# Designing a minibinder against a gammaproteobacterial heat shock protein

The target is a heat shock protein from Gammaproteobacteria, possibly a single domain of it. Its binding site spans helices and loops rich in positively charged arginine and lysine.

Target sequence: MKEKPAVEVRLDKWLWAARFYKTRALAREMIEGGKVHYNGQRSKPSKIVELNATLTLRQGNDERTVIVKAITEQRRPPARQPCCMKRLRKV

Starting design, an 87-residue minibinder: SEEEIEEKIKDVKEDFEDILKEIDELVEEGLIPEEFKDRVEEIYREFIKEEKSYKDKAKFLKRFQSHDEAFQDIIDAIDAYLAEASQ

The binder meets the target through helices 1 and 3. Every mutation is made in the incumbent, meaning the best binder so far. All structures and binding effects described here are computed, not measured.

## E14D and D18E

What happens when two acidic residues in helix 1 trade identities?

Prediction: With E14D and D18E, predicted binding is much weaker. In the incumbent, binder E14 forms a salt bridge with target R24, while binder D18 pairs with target K13 and R24 and rests against W16. The mutant has no reliable placement. Charge is conserved, so side-chain length probably matters at one or both positions.

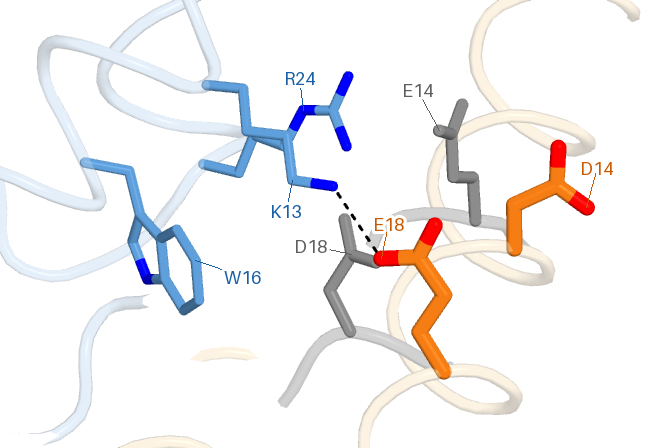
E14D and D18E, with old side chains in gray, new ones in orange and target K13, W16 and R24 in blue. The close-ups each come from a single predicted structure, whose polar contacts are dashed; the text follows the consensus of the predictions, so the two can differ.

## D15Q

How does glutamine fare at position 15 of helix 1?

Prediction: D15Q makes predicted affinity fall sharply. Binder D15 lies against target R24 and forms salt bridges with R24 and R28. Glutamine is longer and neutral, and either difference could explain why the mutant's pose is uncertain.

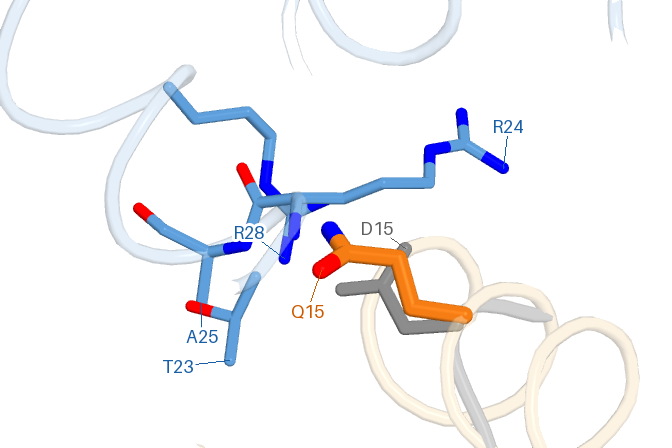
D15Q overlaid on the earlier pose, near target T23, R24, A25 and R28.

## D18V and Q65D

What follows from a valine in helix 1 and an aspartate in helix 3?

Prediction: The modelled interface deteriorates severely with D18V and Q65D, leaving no dependable pose. Valine cannot reproduce the salt bridges from binder D18 to target K13 and R24. Binder Q65 has no regular target contact, so D18V is the likelier cause, though it is not tested alone.

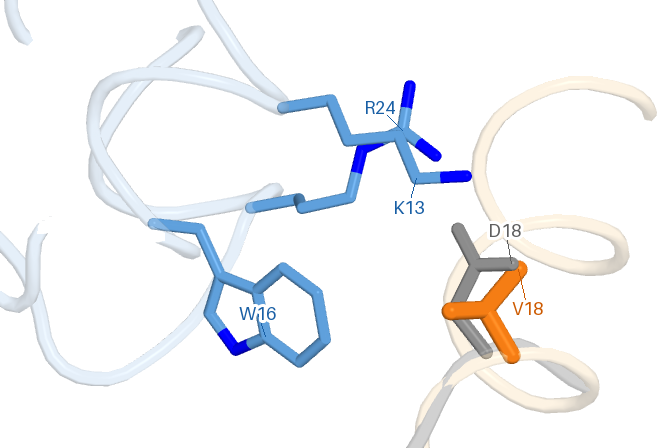
D18V overlaid on the earlier pose, near target K13, W16 and R24.

## D18Y

Does an aromatic ring suit position 18?

Prediction: Predicted binding is far weaker with D18Y. Tyrosine could in principle stack with target W16, but no convincing complex emerges. It seems a poor substitute for a compact acid between target K13 and R24.

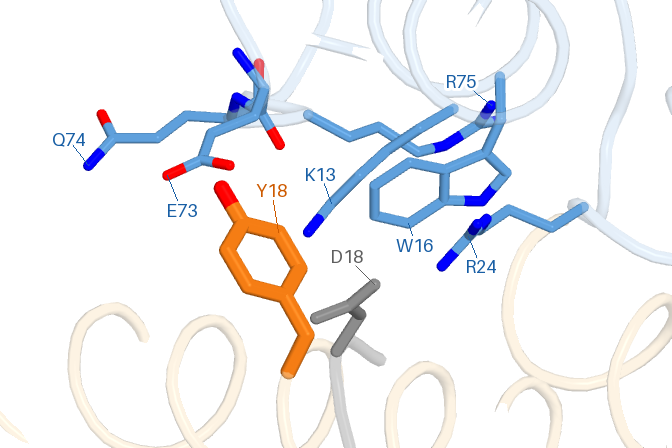
D18Y beside target K13, W16, R24 and R75.

## R63I

What does exchanging arginine for isoleucine in helix 3 do?

Prediction: Predicted affinity rises with R63I, and this mutant replaces the starting design as the incumbent. Neither side chain touches the target consistently, and binder I19 loses most of its contact with target W16. The contacts do not explain the gain, although shedding a positive charge may help against so basic a target.

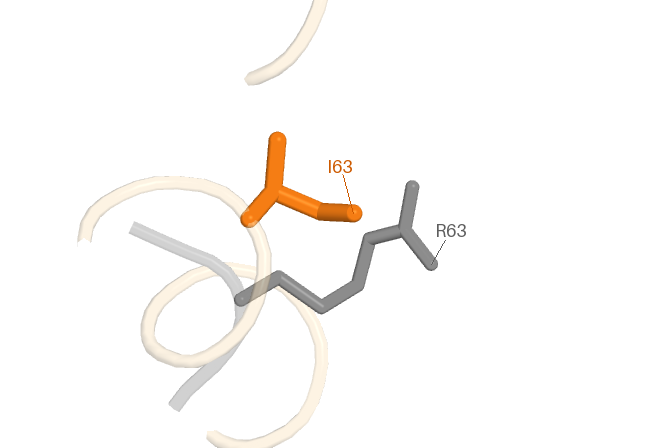
R63I, with no target residue near enough to draw.

## D18W

How does tryptophan compare with aspartate at position 18?

Prediction: With D18W, predicted affinity falls steeply. The salt bridges to target K13 and R24 become impossible, and the binder finds no clear orientation. As with tyrosine, lost charge and added bulk are both plausible causes.

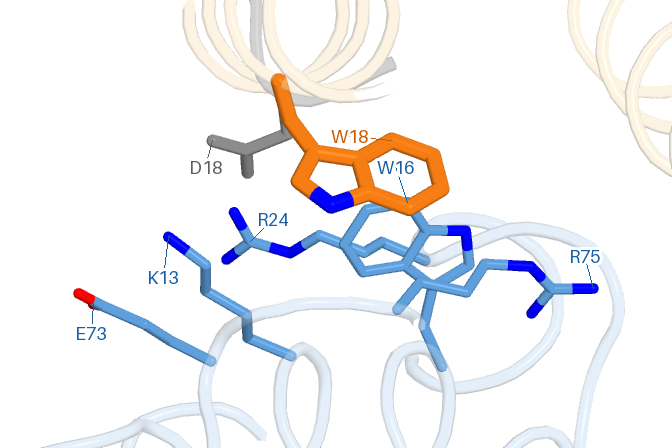
D18W overlaid on the earlier pose, near target K13, W16 and R24.

## I19F and F64W

What comes of enlarging hydrophobic residues in helices 1 and 3?

Prediction: I19F and F64W together make predicted binding much weaker. In the incumbent, binder I19 only grazes target W16, and binder F64 sits against target A25. The larger rings may crowd the interface or the binder's core, but the pose is too uncertain to tell.

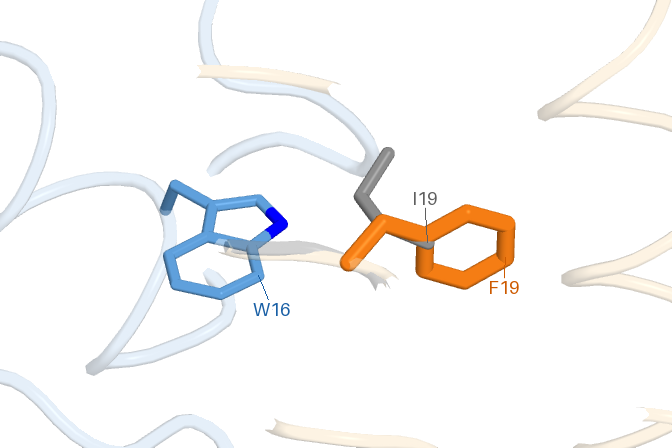
I19F beside target W16.

## D15E

Are aspartate and glutamate interchangeable at position 15?

Prediction: The modelled interface deteriorates greatly with D15E. Glutamate keeps the charge that binder D15 offers target R24 and R28, yet the mutant cannot be placed reliably. This suggests that the position depends on aspartate's shorter reach.

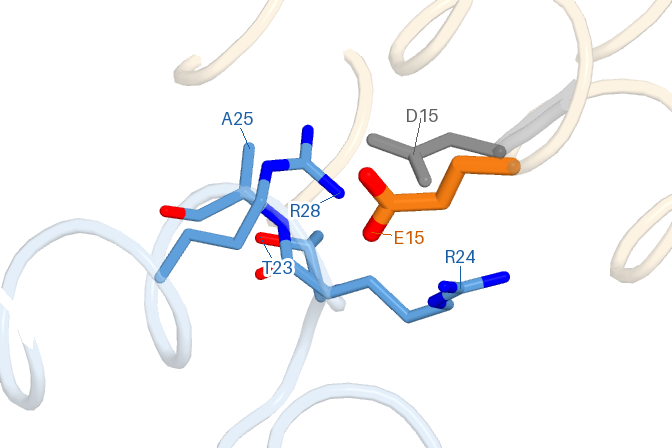
D15E overlaid on the earlier pose, near target T23, R24, A25 and R28.

## D15Q and D79Y

What if glutamine at 15 is paired with tyrosine at 79, in helix 3?

Prediction: Predicted binding is far weaker with D15Q and D79Y, and the pose is unresolved. The pair removes the acids facing target R24 and R28 (binder D15) and target R19 and R75 (binder D79). D15Q is already very damaging alone, so the effect of D79Y is unknown.

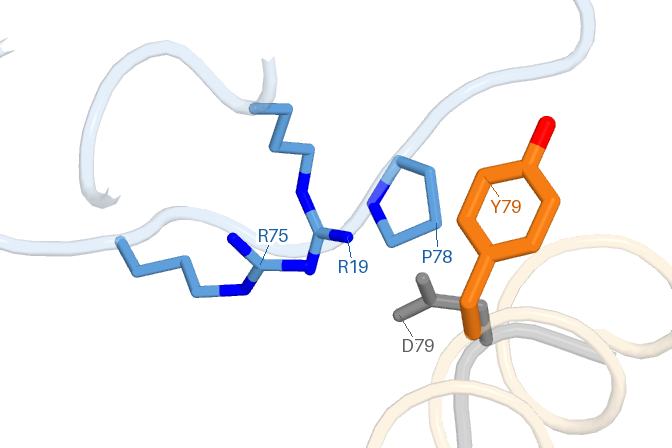
D79Y overlaid on the earlier pose, near target R19, R75 and P78.

## D15N

How does aspartate's neutral counterpart fare at position 15?

Prediction: With D15N, predicted affinity falls a long way. Asparagine is about the same size but cannot form salt bridges with target R24 and R28, and no trustworthy pose results. Size alone appears insufficient.

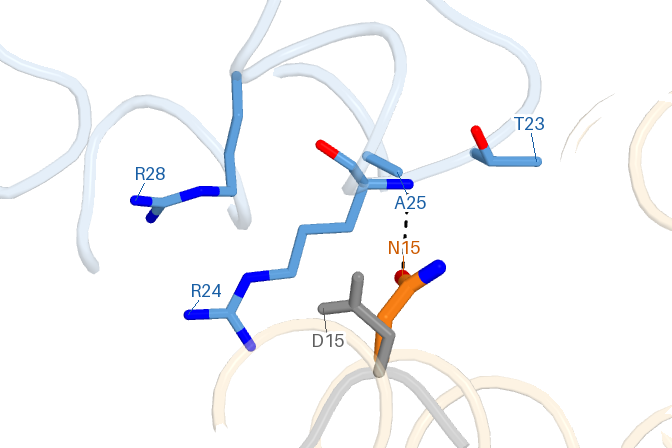
D15N beside target T23, R24, A25 and R28.

## D15A

What if side chain 15 is trimmed to a methyl group?

Prediction: D15A leaves predicted binding much weaker. Alanine offers no polar group to target R24 or R28, and the complex is poorly defined. Taken together, the substitutions here suggest a need for both aspartate's charge and its geometry.

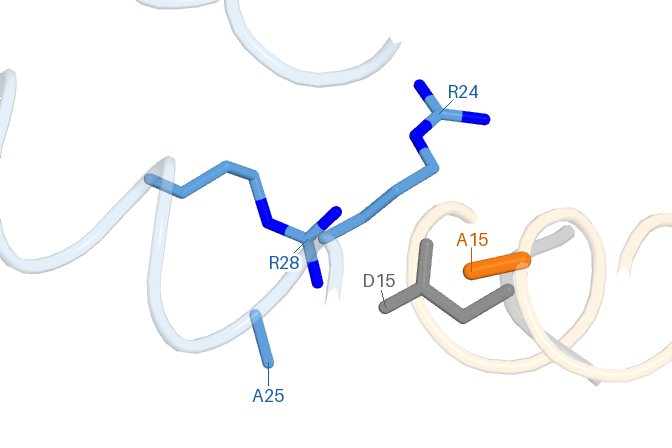
D15A overlaid on the earlier pose, near target R24, A25 and R28.

## Q72M

Does methionine suit position 72 of helix 3?

Prediction: With Q72M, the modelled interface deteriorates sharply. Binder Q72 rests against target K22, whereas the mutant has no settled placement. A polar amide may suit these surroundings better, but that contact hardly explains so large a loss.

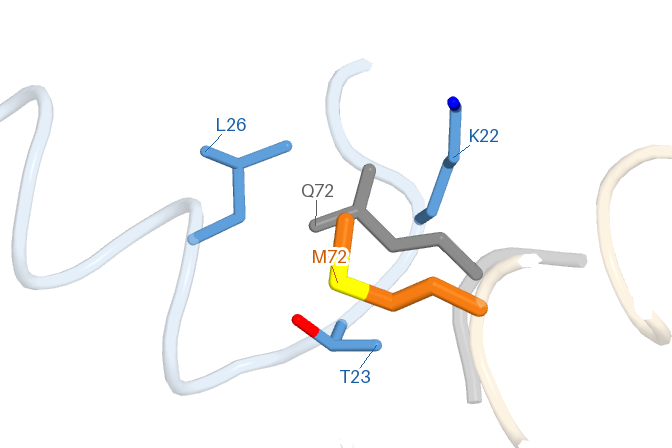
Q72M beside target K22, T23 and L26.

## D11T, D79E and L82Y

What happens when one mutation in helix 1 joins two in helix 3?

Prediction: Predicted affinity falls heavily with D11T, D79E and L82Y. In the incumbent, binder D11 touches target R28, binder D79 forms salt bridges with target R19 and R75, and binder L82 leans on target P77. No reliable pose remains, and no single mutation can be blamed.

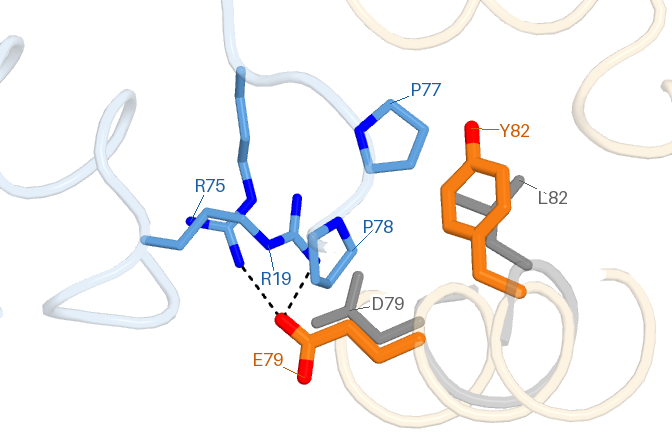
D79E and L82Y beside target R19, R75, P77 and P78.

## L82M

How does a flexible methionine compare with leucine at position 82?

Prediction: Predicted binding is stronger with L82M, which joins R63I in the incumbent. Binder L82 touches target P77, while M82 has no persistent target contact in this mutant. The contacts leave the gain unexplained.

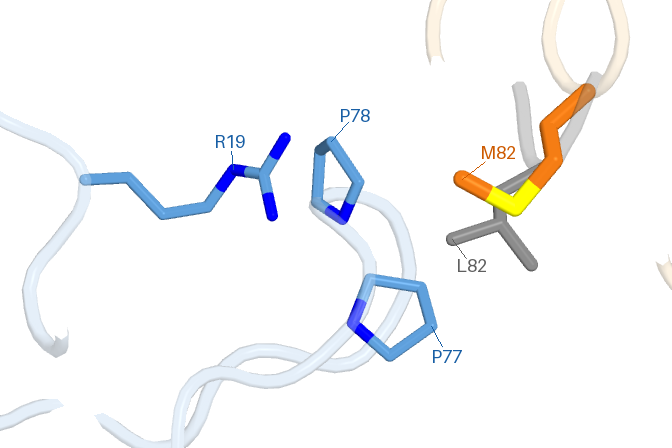
L82M beside target R19, P77 and P78.

## K8R, D11F and E22Y

What do an arginine and two aromatic rings do along helix 1?

Prediction: The modelled interface improves with K8R, D11F and E22Y, and all three are carried forward. Where binder K8 has no regular partner, R8 forms a salt bridge with target E32 and lies against target R28 despite their like charges. Binder F11 trades D11's salt bridge to target R28 for packing across target D12, R24, A25 and R28. Binder Y22 gives up E22's salt bridges to target R19 and R75, instead nestling against target W16, R75 and R76 and hydrogen bonding to R19.

Elsewhere, binder E7 and E25 gain salt bridges to target R28 and R76 respectively, and binder D18 now presses against target R24. Binder D15 loses its salt bridges to target R24 and R28. Broader packing may outweigh the lost charge pairs, but the credit belongs to the mutations as a set.

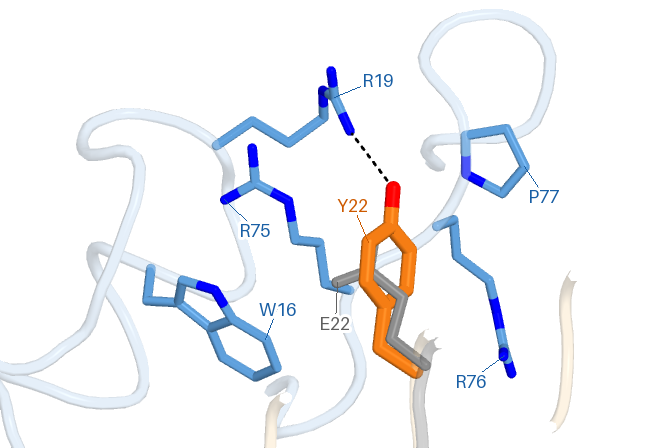
E22Y beside target W16, R19, R75, R76 and P77.

## L31W and M82L

What if a binder loop gains tryptophan while position 82 returns to leucine?

Prediction: With L31W and M82L, predicted affinity is about unchanged, so the incumbent stays. Either residue at binder position 31 touches target R80. Binder M82 by now contacts target P77, as L82 also does. Binder Y22 loses its hydrogen bond to target R19, but the otherwise similar contacts fit the similar result.

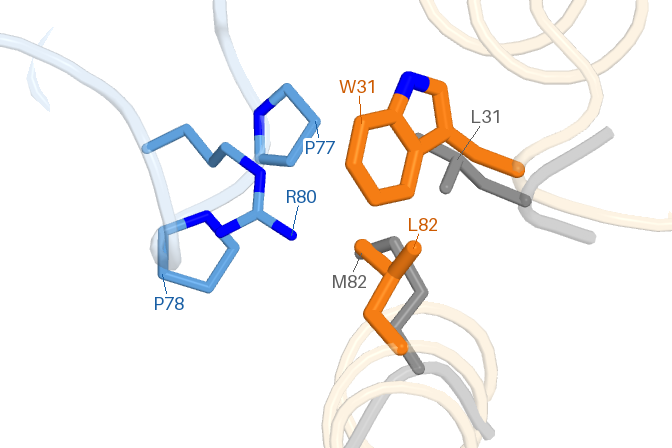
L31W and M82L beside target P77, P78 and R80.

## E29D

Does the length of the acid matter at position 29 of helix 1?

Prediction: E29D leaves predicted binding much the same and is not kept. Both acids form a salt bridge with target R80, suggesting some tolerance in reach. Binder E25 loses its bridge to target R76 at no evident cost.

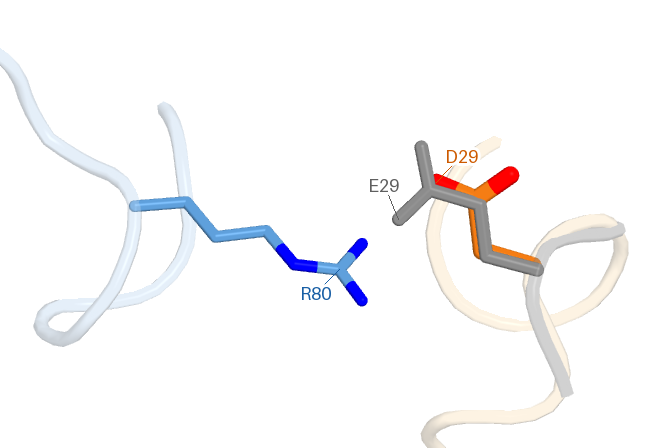
E29D beside target R80.

## V12H and V27I

What results from replacing two valines in helix 1?

Prediction: With V12H and V27I, predicted affinity rises, and the mutant becomes the incumbent. Neither position has a lasting target contact before or after, but binder E29 gains a salt bridge with target R76. A small adjustment of the helix could be responsible, arising from either mutation or both.

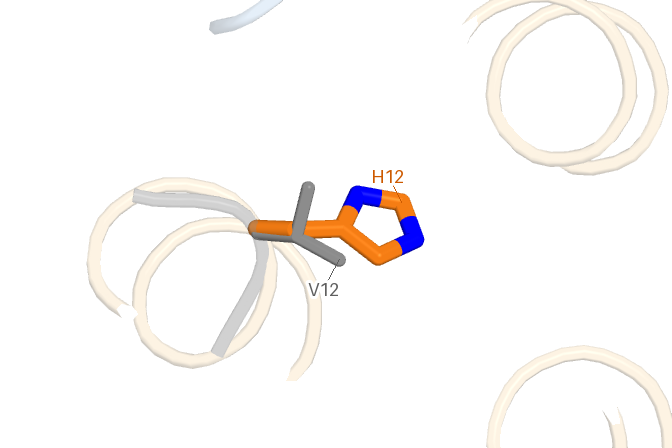
V12H, with no target residue near enough to draw.

## Y22V, E25S and I75R

How do smaller residues in helix 1 combine with an arginine in helix 3?

Prediction: Y22V, E25S and I75R make predicted binding far weaker, and the incumbent stands. The mutant, whose pose is uncertain, lacks the binder Y22 ring that meets target W16, R19, R75 and R76. It also lacks binder E25, which hydrogen bonds to target Q74 and pairs with R76. Binder I75 lies against target K22, where arginine could be repelled. Any of these changes may contribute.

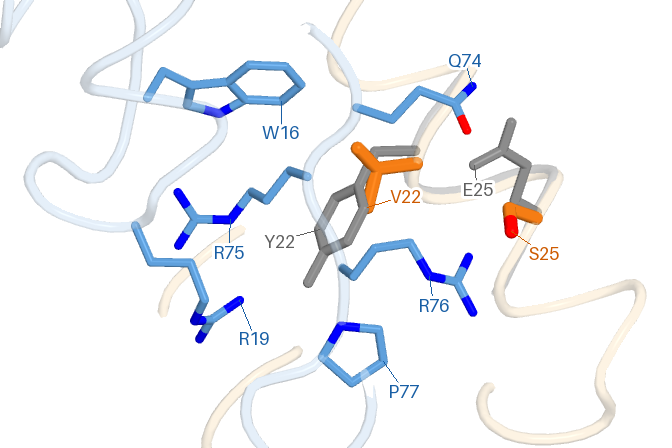
Y22V and E25S overlaid on the earlier pose, near target W16, R19, Q74, R75 and R76.

## The resulting design

The best design carries K8R, D11F, V12H, E22Y, V27I, R63I and L82M. Its predicted binding is far stronger than the starting design's, and its interface is modelled with confidence.

Final sequence: SEEEIEERIKFHKEDFEDILKYIDELIEEGLIPEEFKDRVEEIYREFIKEEKSYKDKAKFLKIFQSHDEAFQDIIDAIDAYMAEASQ

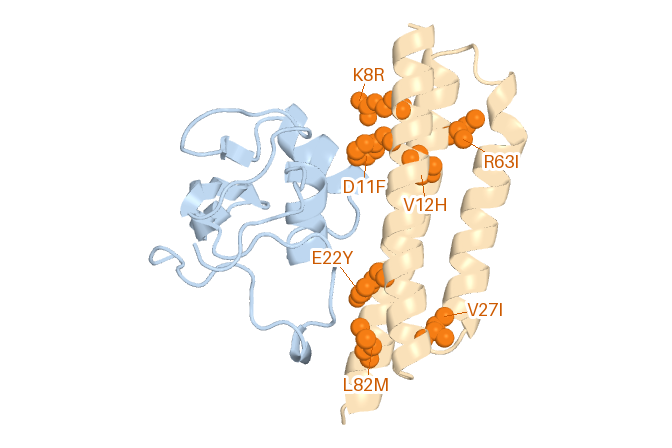
The whole final complex, with the target in pale blue, the binder in pale orange and side chains that differ from the start as orange spheres.

## What does this target want from a binder?

The predictions favor aspartate at binder positions 15 and 18. Binder D18 forms salt bridges with target K13 and R24 beside W16. Binder D15 ends up hydrogen bonding to the backbone of target R24 and A25, although its replacements are tested only in designs where it forms salt bridges. Further acids meet the basic surface: binder E7 pairs with target R28, E14 with target R24, E25 and E29 with target R76, D76 with target K22, and D79 with target R19.

Around these acids, the predictions favor a set introduced together: aromatic binder F11 against target R24, A25 and R28, aromatic binder Y22 against target W16, R75 and R76, and binder R8 reaching target E32. In helix 3, they favor keeping Q72, which lies with I75 against target K22, while methionine and leucine can both reach target P77 from position 82. Away from the contacts, they favor binder I63 and the H12 and I27 pair.

The predictions argue against lengthening or neutralizing binder D15, putting an aromatic ring at 18, or placing methionine at 72. They also disfavor enlarging 19 and 64 together, combining D11T, D79E and L82Y, and trimming 22 and 25 while adding a positive charge at 75, though these warnings apply only to the combinations.